# A nanobody against a cyanobacterial Trm112 family protein

The site on this Trm112 family protein from Cyanophyceae posed a mixed chemical problem. It consisted largely of loops, with leucine, phenylalanine and proline side chains lying beside exposed backbone. A binder had to cover that nonpolar surface while offering hydrogen bonds to the polar groups it shielded from water.

Target sequence: MSNSALFLKFLVCPETHNPLCWADSNLIANLNVKIQHNQVKNRGGDAIIQPLEQGLLCETQNYLYPVESGIPVLLKERAIALNDISSLSID

Starting nanobody (VHH): DVQLVESGGGLVQPGGSLRLSCAASGRIPSNNLLGWFRQAPGKAREFVVAINDEVILLDAVSLEGRFTISRDNAKNTVYLQINSLRPEDTAVYYCASIRIKFISPDEIEIDYDYWGQGTLVTVSS

Predicted structure:
């Protein structure tokens, strides 16, 4: 079956249905520092132990969805709630 | 293995509506999407819309919001509501289980794991 290409603007947040955008590299790096110190859980309650490669942000920037080897993990329970993580700067 | 069976196609007048169904036999992985594609006569197959267990929507903006996807997890079935039908919507509509992957910051590649035989929608003028 032929593959088709889509633009990012067609992806929406599973929770809010708002558009998604890429998390910048500073946010990912800051999250990875906290992950290394076991300070990050996803919304399902599982500790995040692997560093993030990339992430998609909800338009309100409340939730980050991991992108693993190019594959978006668009599941509410796998999202990281950014408001629960102190000292993060969201641009 | 998973099998996908589409139903609900038929002949309809312009301005009418149809509700297509895609019933899955078996478990779709949670991060996969169920999506709808269509192929008009003499045209390439094109993406319409997709959803997963968590009500994630991917849709083709060119369809002007006339197509709405929904899911009934108890029946393992995904629905495509097609409103305000136009003759150019005439096509075979296919259901597929898909995975998406970014190949660049702005571009997503869609890979198929399973897909159905299709259901014909004809919009007569």
């Amino acid at each position: 079956m032929s593959n088709s290409a889509l633009f990012l603007k067609f992806l929406v947040c599973p929770e809010t249905h708002n558009p998604l955008c890429w998390a910048d590299s500073n946010l990912i790096a800051n999250l990875n520092v906290k992950i290394q110190h076991n300070q990050v859980k996803n919304r399902g309650g599982d500790a995040i132990i692997q560093p993030l490669e990339q992430g998609l942000l909800c338009e309100t920037q409340n939730y980050l969805y991991p992108v693993e080897s190019g594959i978006p993990v668009l599941l509410k329970e796998r999202a990281i709630a950014l408001n629960d993580i102190s000292s993060l700067s969201i641009d | 293995d998973v099998q996908l069976v589409e139903s609900g196609g038929g002949l309809v007048q312009p301005g009418g509506s149809l509700r297509l169904s895609c019933a899955a036999s078996g478990r779709i992985p949670s991060n996969n999407l169920l999506g709808w594609f269509r192929q008009a006569p003499g045209k390439a197959r094109e993406f319409v819309v997709a959803i997963n267990d968590e009500v994630i929507l991917l849709d083709a903006v060119s369809l002007e919001g006339r197509f709405t996807i929904s899911r009934d997890n108890a029946k393992n079935t995904v629905y495509l509501q097609i409103n305000s039908l136009r003759p150019e919507d005439t096509a075979v509509y296919y259901c597929a289980s898909i995975r998406i992957k970014f190949i660049s910051p702005d571009e997503i590649e869609i890979d198929y794991d399973y897909w159905g035989q299709g259901t014909l929608v004809t919009v007569s003028s």

All structures, and all judgments of whether binding rose, fell or held, were computed rather than measured. Residues were numbered sequentially along each chain, without an antibody scheme. At each step a script made substitutions in the baseline, meaning the best binder so far.

In the starting model, the binder's CDR3 placed Phe102 against target Leu8, Leu11, Trp22, Leu56, Gly70 and Pro72. Binder Asn31 in CDR1 and Asn52 in CDR2 hydrogen-bonded to the target backbone at Pro72 and Leu74, respectively.

## The CDR2 and CDR3 contacts

Step 1 combined V55G in CDR2 with K101R and P105G in CDR3, and computed binding went down. Val55 and Pro105 had made backbone hydrogen bonds to target His17 and Trp22, while Lys101 lay against target Gly70 and Ile71. The glycines may have loosened the loops, but the variant could not be placed reliably.

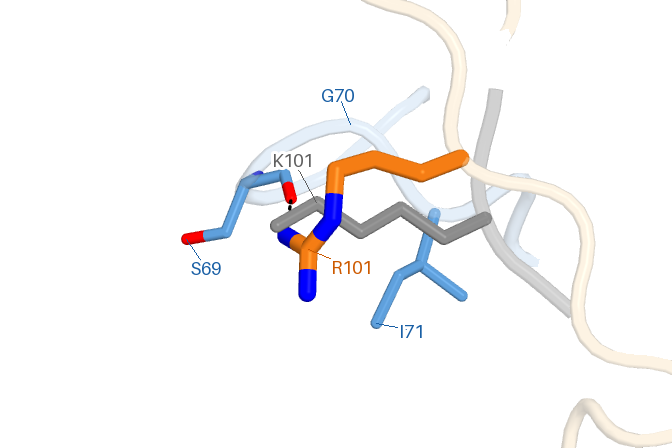
K101R near target Ser69, Gly70 and Ile71, with the old side chain gray, the new one orange and target residues blue. Only one of the repeated predictions is pictured each time, with dashes for its possible hydrogen bonds; some don't hold up in repeat predictions, and the text doesn't count them.

In step 2, the CDR3 substitutions F102L, I108F and Y112W were computed to be unfavorable. Ile108 had only grazed the target and Tyr112 had no lasting contact, so shrinking the well-packed Phe102 was a plausible cause. No dependable model of the complex emerged to confirm it.

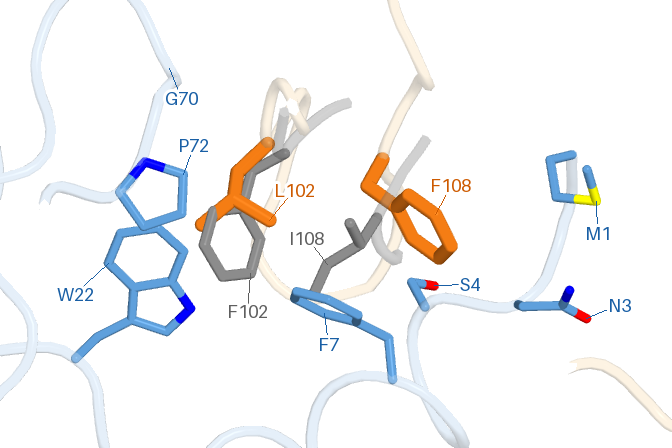
F102L and I108F with target Ser4, Phe7, Trp22, Gly70 and Pro72.

Step 3 tested L58K alone in CDR2 and lowered computed binding. Leu58 had rested on target Phe10 and Leu11. Where the lysine settled was uncertain, but a charge probably suited those nonpolar neighbors poorly.

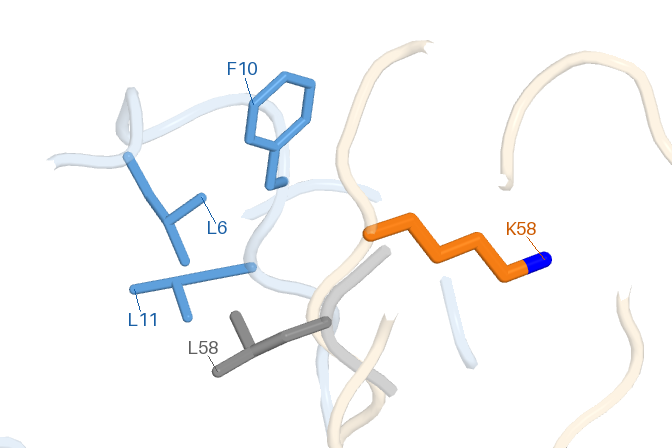
L58K laid onto the earlier pose, beside target Leu6, Phe10 and Leu11.

With L57N, F102R and Y112L in step 4, computed binding fell sharply, and the starting design remained the baseline. Leu57 in CDR2 had lightly touched target Phe10, Leu11 and Val12. Putting a charge in Phe102's hydrophobic surroundings seemed the likelier problem, although the effects were not separated and the new pose was unresolved.

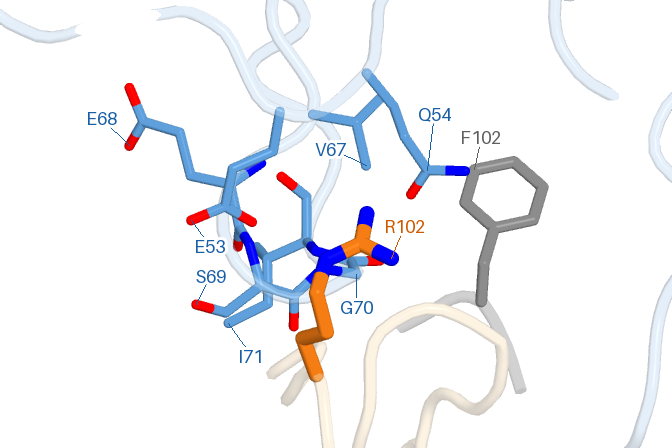
F102R laid onto the earlier pose, near target Glu53, Gln54 and Val67 through Ile71.

## CDR1 and the neighboring loops

Step 5 introduced L33F in CDR1, which was computed to be favorable and became the baseline. Leu33 had made no stable contact, whereas Phe33 just reached target Leu74, perhaps beginning to fill a nonpolar gap. Elsewhere, binder Glu54 gained packing against target Lys76, and framework Val61 lost its contact with target Phe10.

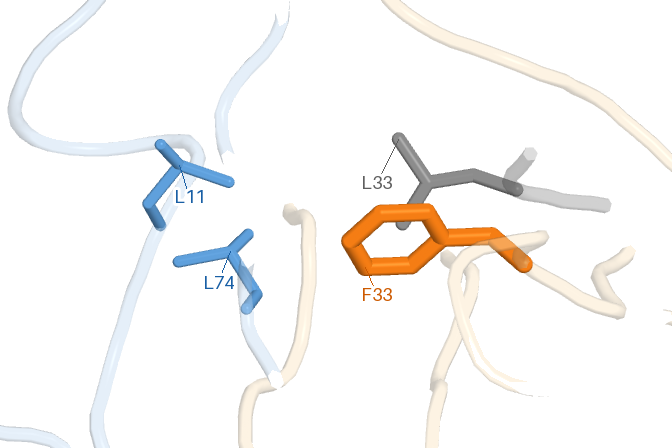
L33F beside target Leu11 and Leu74.

Step 6 joined S30P in CDR1 to L58I and D59E in CDR2, and computed binding declined. Pro30 sat more closely on target Leu75 than serine had, Ile58 firmed up contact with target Phe10 and Leu11, and Glu59 brushed Phe10 much as aspartate had. The added packing did not explain the loss.

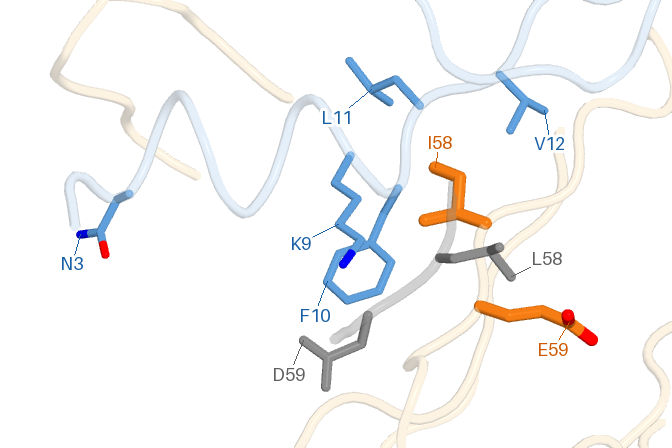
L58I and D59E with target Lys9, Phe10, Leu11 and Val12.

L57S, I100Y and F102M, made together in step 7, were computed to be strongly unfavorable. Ile100 had lain against target Pro72, which Phe102 also covered, and the variant had no trustworthy pose. This again suggested a need for the ring at binder position 102, though every replacement of it had come with other substitutions.

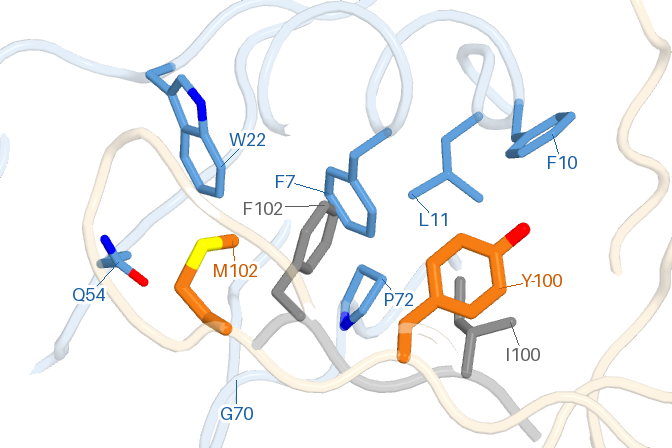
F102M and I100Y among target Phe7, Leu11, Trp22, Gly70 and Pro72.

Step 8 brought S30I in CDR1 together with S104T and Y112P in CDR3; computed binding went up, and all three were kept. Ile30 packed against target Leu75, which serine had only skimmed, while Thr104 and Pro112 made no persistent contact. Binder Glu54 also gained packing with target Tyr65, and binder Ile100 with target Leu11. Either added nonpolar contact or a reshaped CDR3 could have contributed.

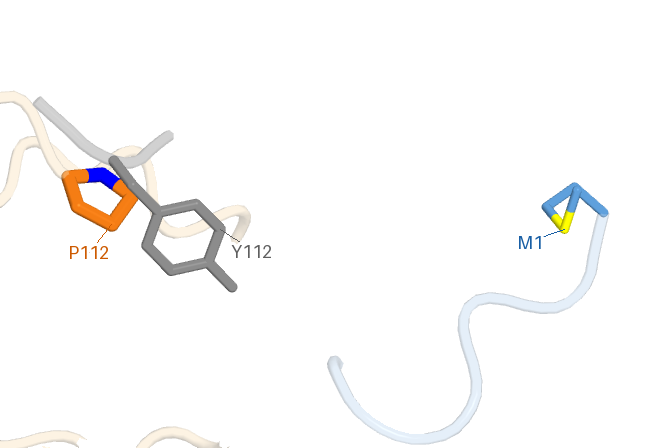
Y112P near target Met1.

## Around target Phe7 and Leu75

Step 9 isolated I108F in CDR3, and computed binding dropped steeply. Ile108 had loosely touched target Leu6, Lys9 and Leu11. The phenylalanine lay against target Phe7 instead, and binder Leu58 lost its packing with target Val12. The larger ring may have gained its contact at the expense of the surrounding fit.

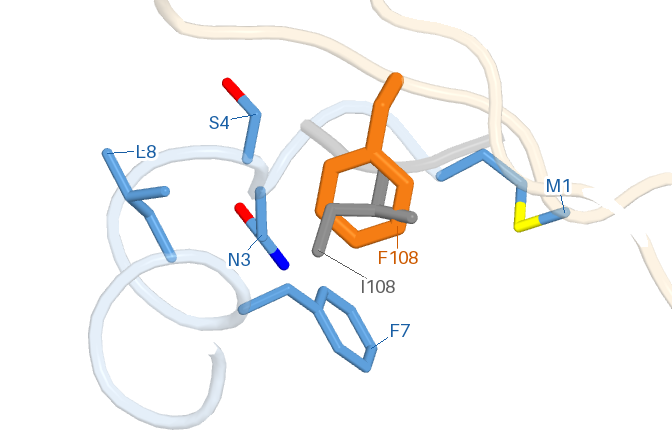
I108F near target Ser4, Phe7 and Leu8, with the old binder laid onto the new pose.

In step 10, N52Y and E54Y in CDR2, with D106I in CDR3, were computed to be highly unfavorable. Tyr52 covered target Leu74 and Leu75 but lacked asparagine's hydrogen bond to the Leu74 backbone. Tyr54 met target Pro14, giving up glutamate's hydrogen bond to target Tyr65 and its nearby packing. Ile106 made only glancing contact. The new rings apparently could not compensate for the lost polar interactions.

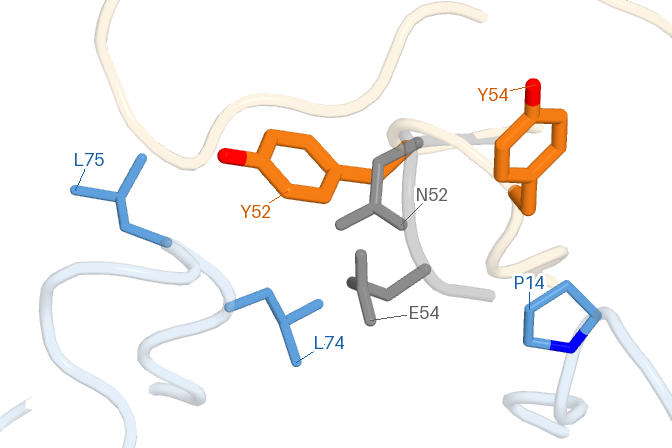
E54Y and N52Y with target Pro14, Leu74 and Leu75, the old binder laid onto the new pose.

I30M in step 11 left computed binding essentially unchanged, and Ile30 stayed. Methionine touched target Leu75 more lightly than isoleucine had, suggesting that tight packing at this CDR1 position was not essential.

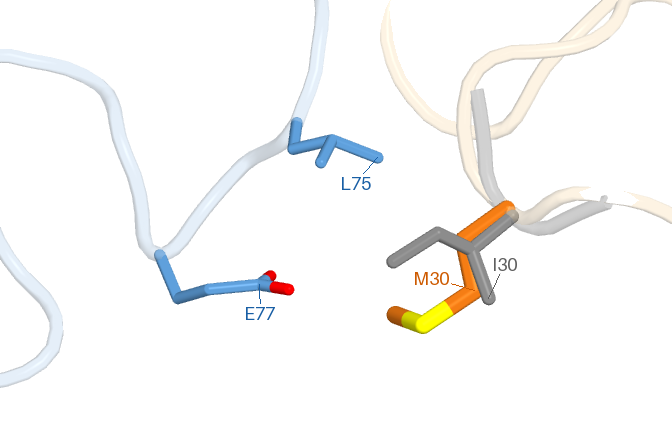
I30M beside target Leu75 and Glu77.

## Around target Phe10 and Leu11

Step 12 reversed a CDR2 charge with D59R, and computed binding went down by a wide margin. Asp59 had merely brushed target Leu8, as Arg59 did target Phe10, but the binder shifted. Its Phe33 and Asn52 lost their contacts with target Leu74, and its Glu54 lost the hydrogen bond to target Tyr65. A residue with little direct contact thus appeared to influence the whole pose.

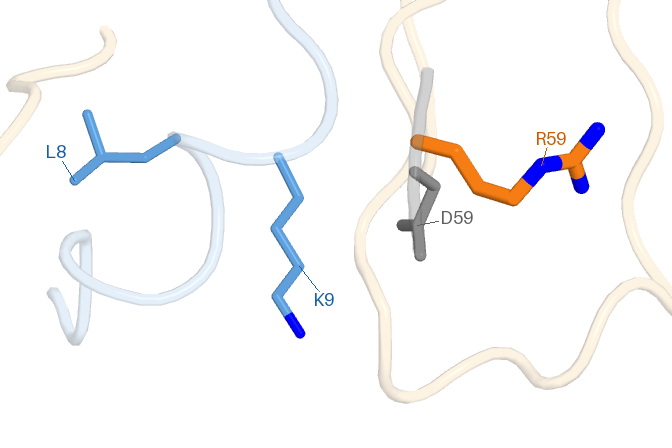
D59R near target Leu8 and Lys9.

The nearby substitution L57F, in step 13, was computed to be very unfavorable. Leu57 had by then settled against target Phe10 and Leu11, and phenylalanine kept only the Phe10 contact. The binder moved and its Leu58 came away from target Val12, suggesting that the rigid ring fitted this space poorly.

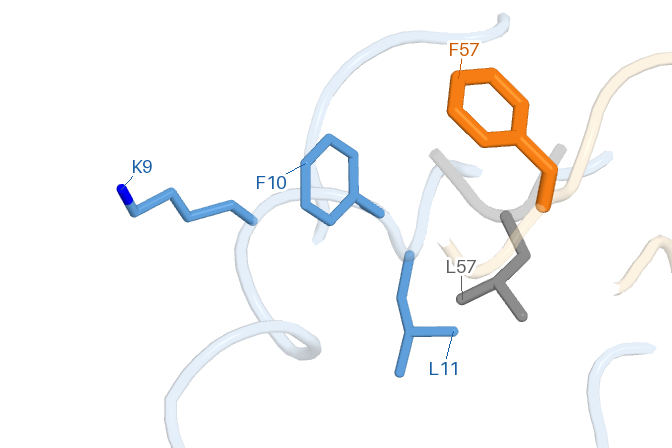
L57F with target Lys9, Phe10 and Leu11.

Step 14 restored the original CDR1 residue with F33L, which greatly reduced computed binding. In this baseline Phe33 bridged target Leu11 and Leu74, and the leucine variant could not be positioned with confidence. Together with step 5, this suggested that the longer reach of phenylalanine mattered.

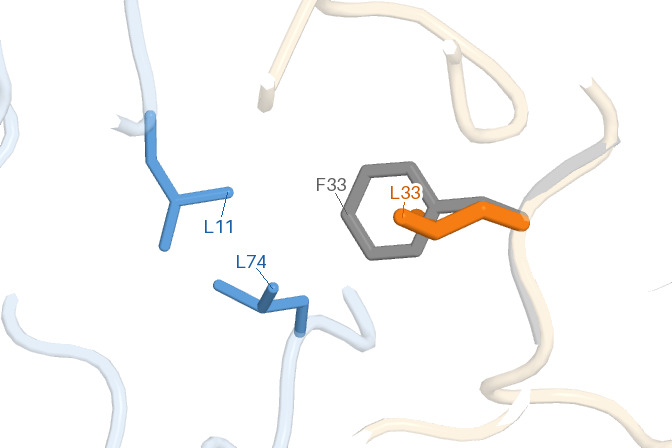
F33L laid onto the earlier pose, beside target Leu11 and Leu74.

## CDR3 near target Trp22

Step 15 altered CDR3 with P105I, D106A and I108A, and computed binding fell far below the baseline. Ile105 still lay against target Trp22 but lacked the backbone hydrogen bond that proline had made to it. Position 106 remained peripheral, while Ala108 met target Phe7. A change in loop shape was possible, but no single substitution could be blamed.

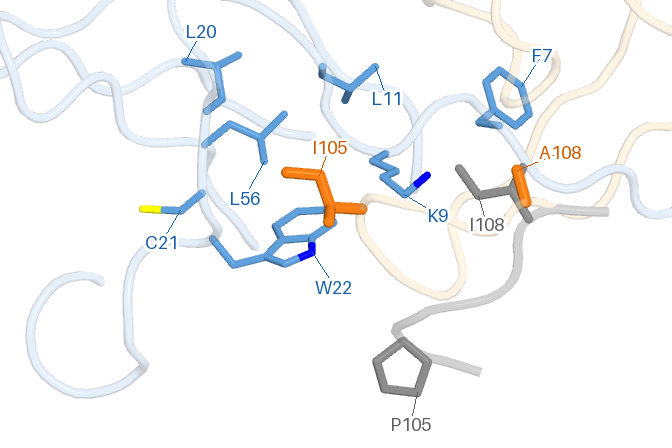
P105I and I108A near target Phe7, Leu11 and Trp22, with the old binder laid onto the new pose.

Step 16 applied V55G, K101R and P105G to the current baseline; the set was computed to be favorable and was carried forward. Arg101 preserved lysine's packing on target Gly70 and Ile71. Gly55 gave up valine's contacts with target Leu20 and Leu74, and Gly105 scarcely reached target Trp22.

The neighbors rearranged as well. Binder Glu54 moved its hydrogen bond from target Tyr65 to the Lys76 backbone, approaching the like charge of target Glu77. Binder Ile56 gained packing on target Leu11 but lost a backbone hydrogen bond with target Val12. These exchanges did not clearly explain the gain. Since the same set had been unfavorable in step 1, its effect evidently depended on the substitutions adopted in between.

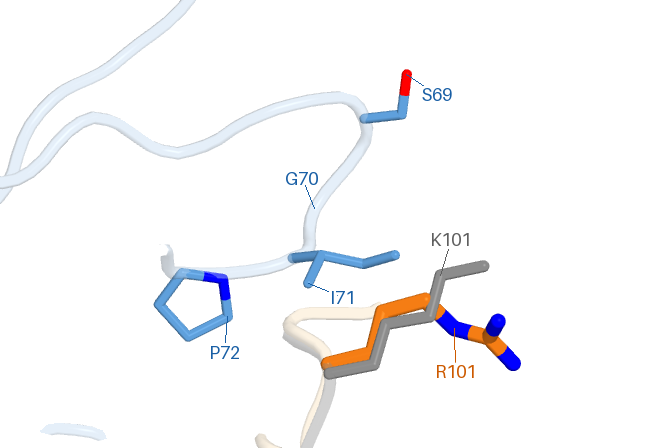
K101R beside target Ser69, Gly70, Ile71 and Pro72.

## CDR2 near target Pro14

With G55Y in step 17, computed binding held about level, so Gly55 remained. Tyrosine rested on target Pro14, which glycine had hardly touched, while binder Glu54 lost its packing against target Leu75. The two changes may have offset each other.

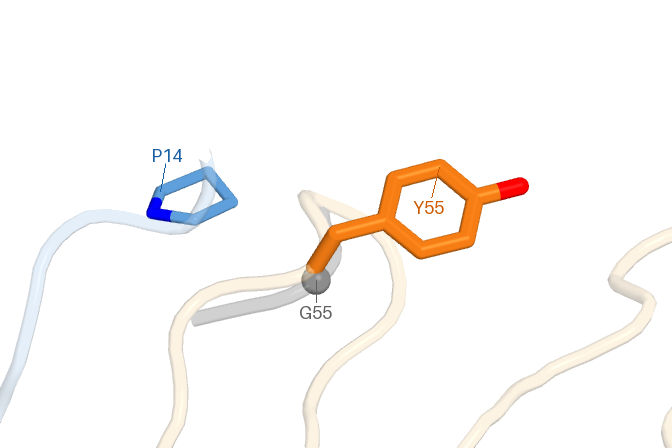
G55Y beside target Pro14.

Step 18 made the adjacent substitution I56F, which raised computed binding and was kept. Ile56 had contacted target Leu11, Tyr65 and Leu74. Phe56 left Leu11, retained Tyr65 and Leu74, and extended to target Cys13, Pro14 and Leu20, probably filling this nonpolar patch more completely. Binder Glu54 also no longer sat close to target Glu77, which may have eased repulsion.

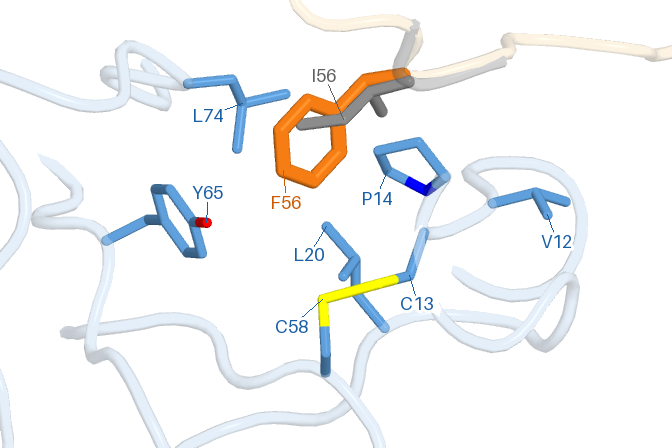
I56F among target Cys13, Pro14, Leu20, Tyr65 and Leu74.

## The whole interface

The design from step 18 was the best overall, with a confidently modelled interface and far better predicted binding than the start. It carried S30I, L33F, V55G, I56F, K101R, S104T, P105G and Y112P.

Final sequence: DVQLVESGGGLVQPGGSLRLSCAASGRIPINNFLGWFRQAPGKAREFVVAINDEGFLLDAVSLEGRFTISRDNAKNTVYLQINSLRPEDTAVYYCASIRIRFITGDEIEIDPDYWGQGTLVTVSS

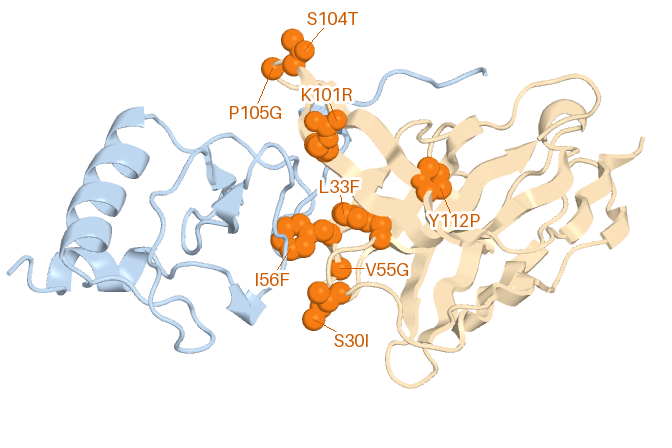
The final complex, with the target pale blue, the binder pale orange and side chains that differ from the start as orange spheres.

The predictions favored phenylalanine at three binder positions: 33 against target Leu11 and Leu74, 56 in the patch around target Pro14 and Tyr65, and 102 among target Leu8, Trp22, Leu56 and Pro72. Single substitutions supported the first two, while the case for Phe102 rested on its contacts and on combined changes. Aliphatic side chains were favored at binder Leu57, Leu58 and Ile108, along the target stretch from Leu6 to Val12.

Hydrogen bonds to the target backbone accompanied this packing. Binder Asn31, Asn52 and Glu54 supplied polar side chains to the stretch from Pro72 to Lys76. The main chain of binder Leu57, Asp59, Phe102, Asp106 and Ile108 paired with target Val12, Phe10, Gly70, Leu8 and Leu6, respectively.

In the binder, the predictions tolerated methionine at 30 and tyrosine at 55. They disfavored a positive charge at 58 or 59, phenylalanine at 57 or 108, and a set that put tyrosines at 52 and 54. Overall, they favored added bulk where it filled nonpolar space while preserving the pose and the hydrogen bonds to the target backbone.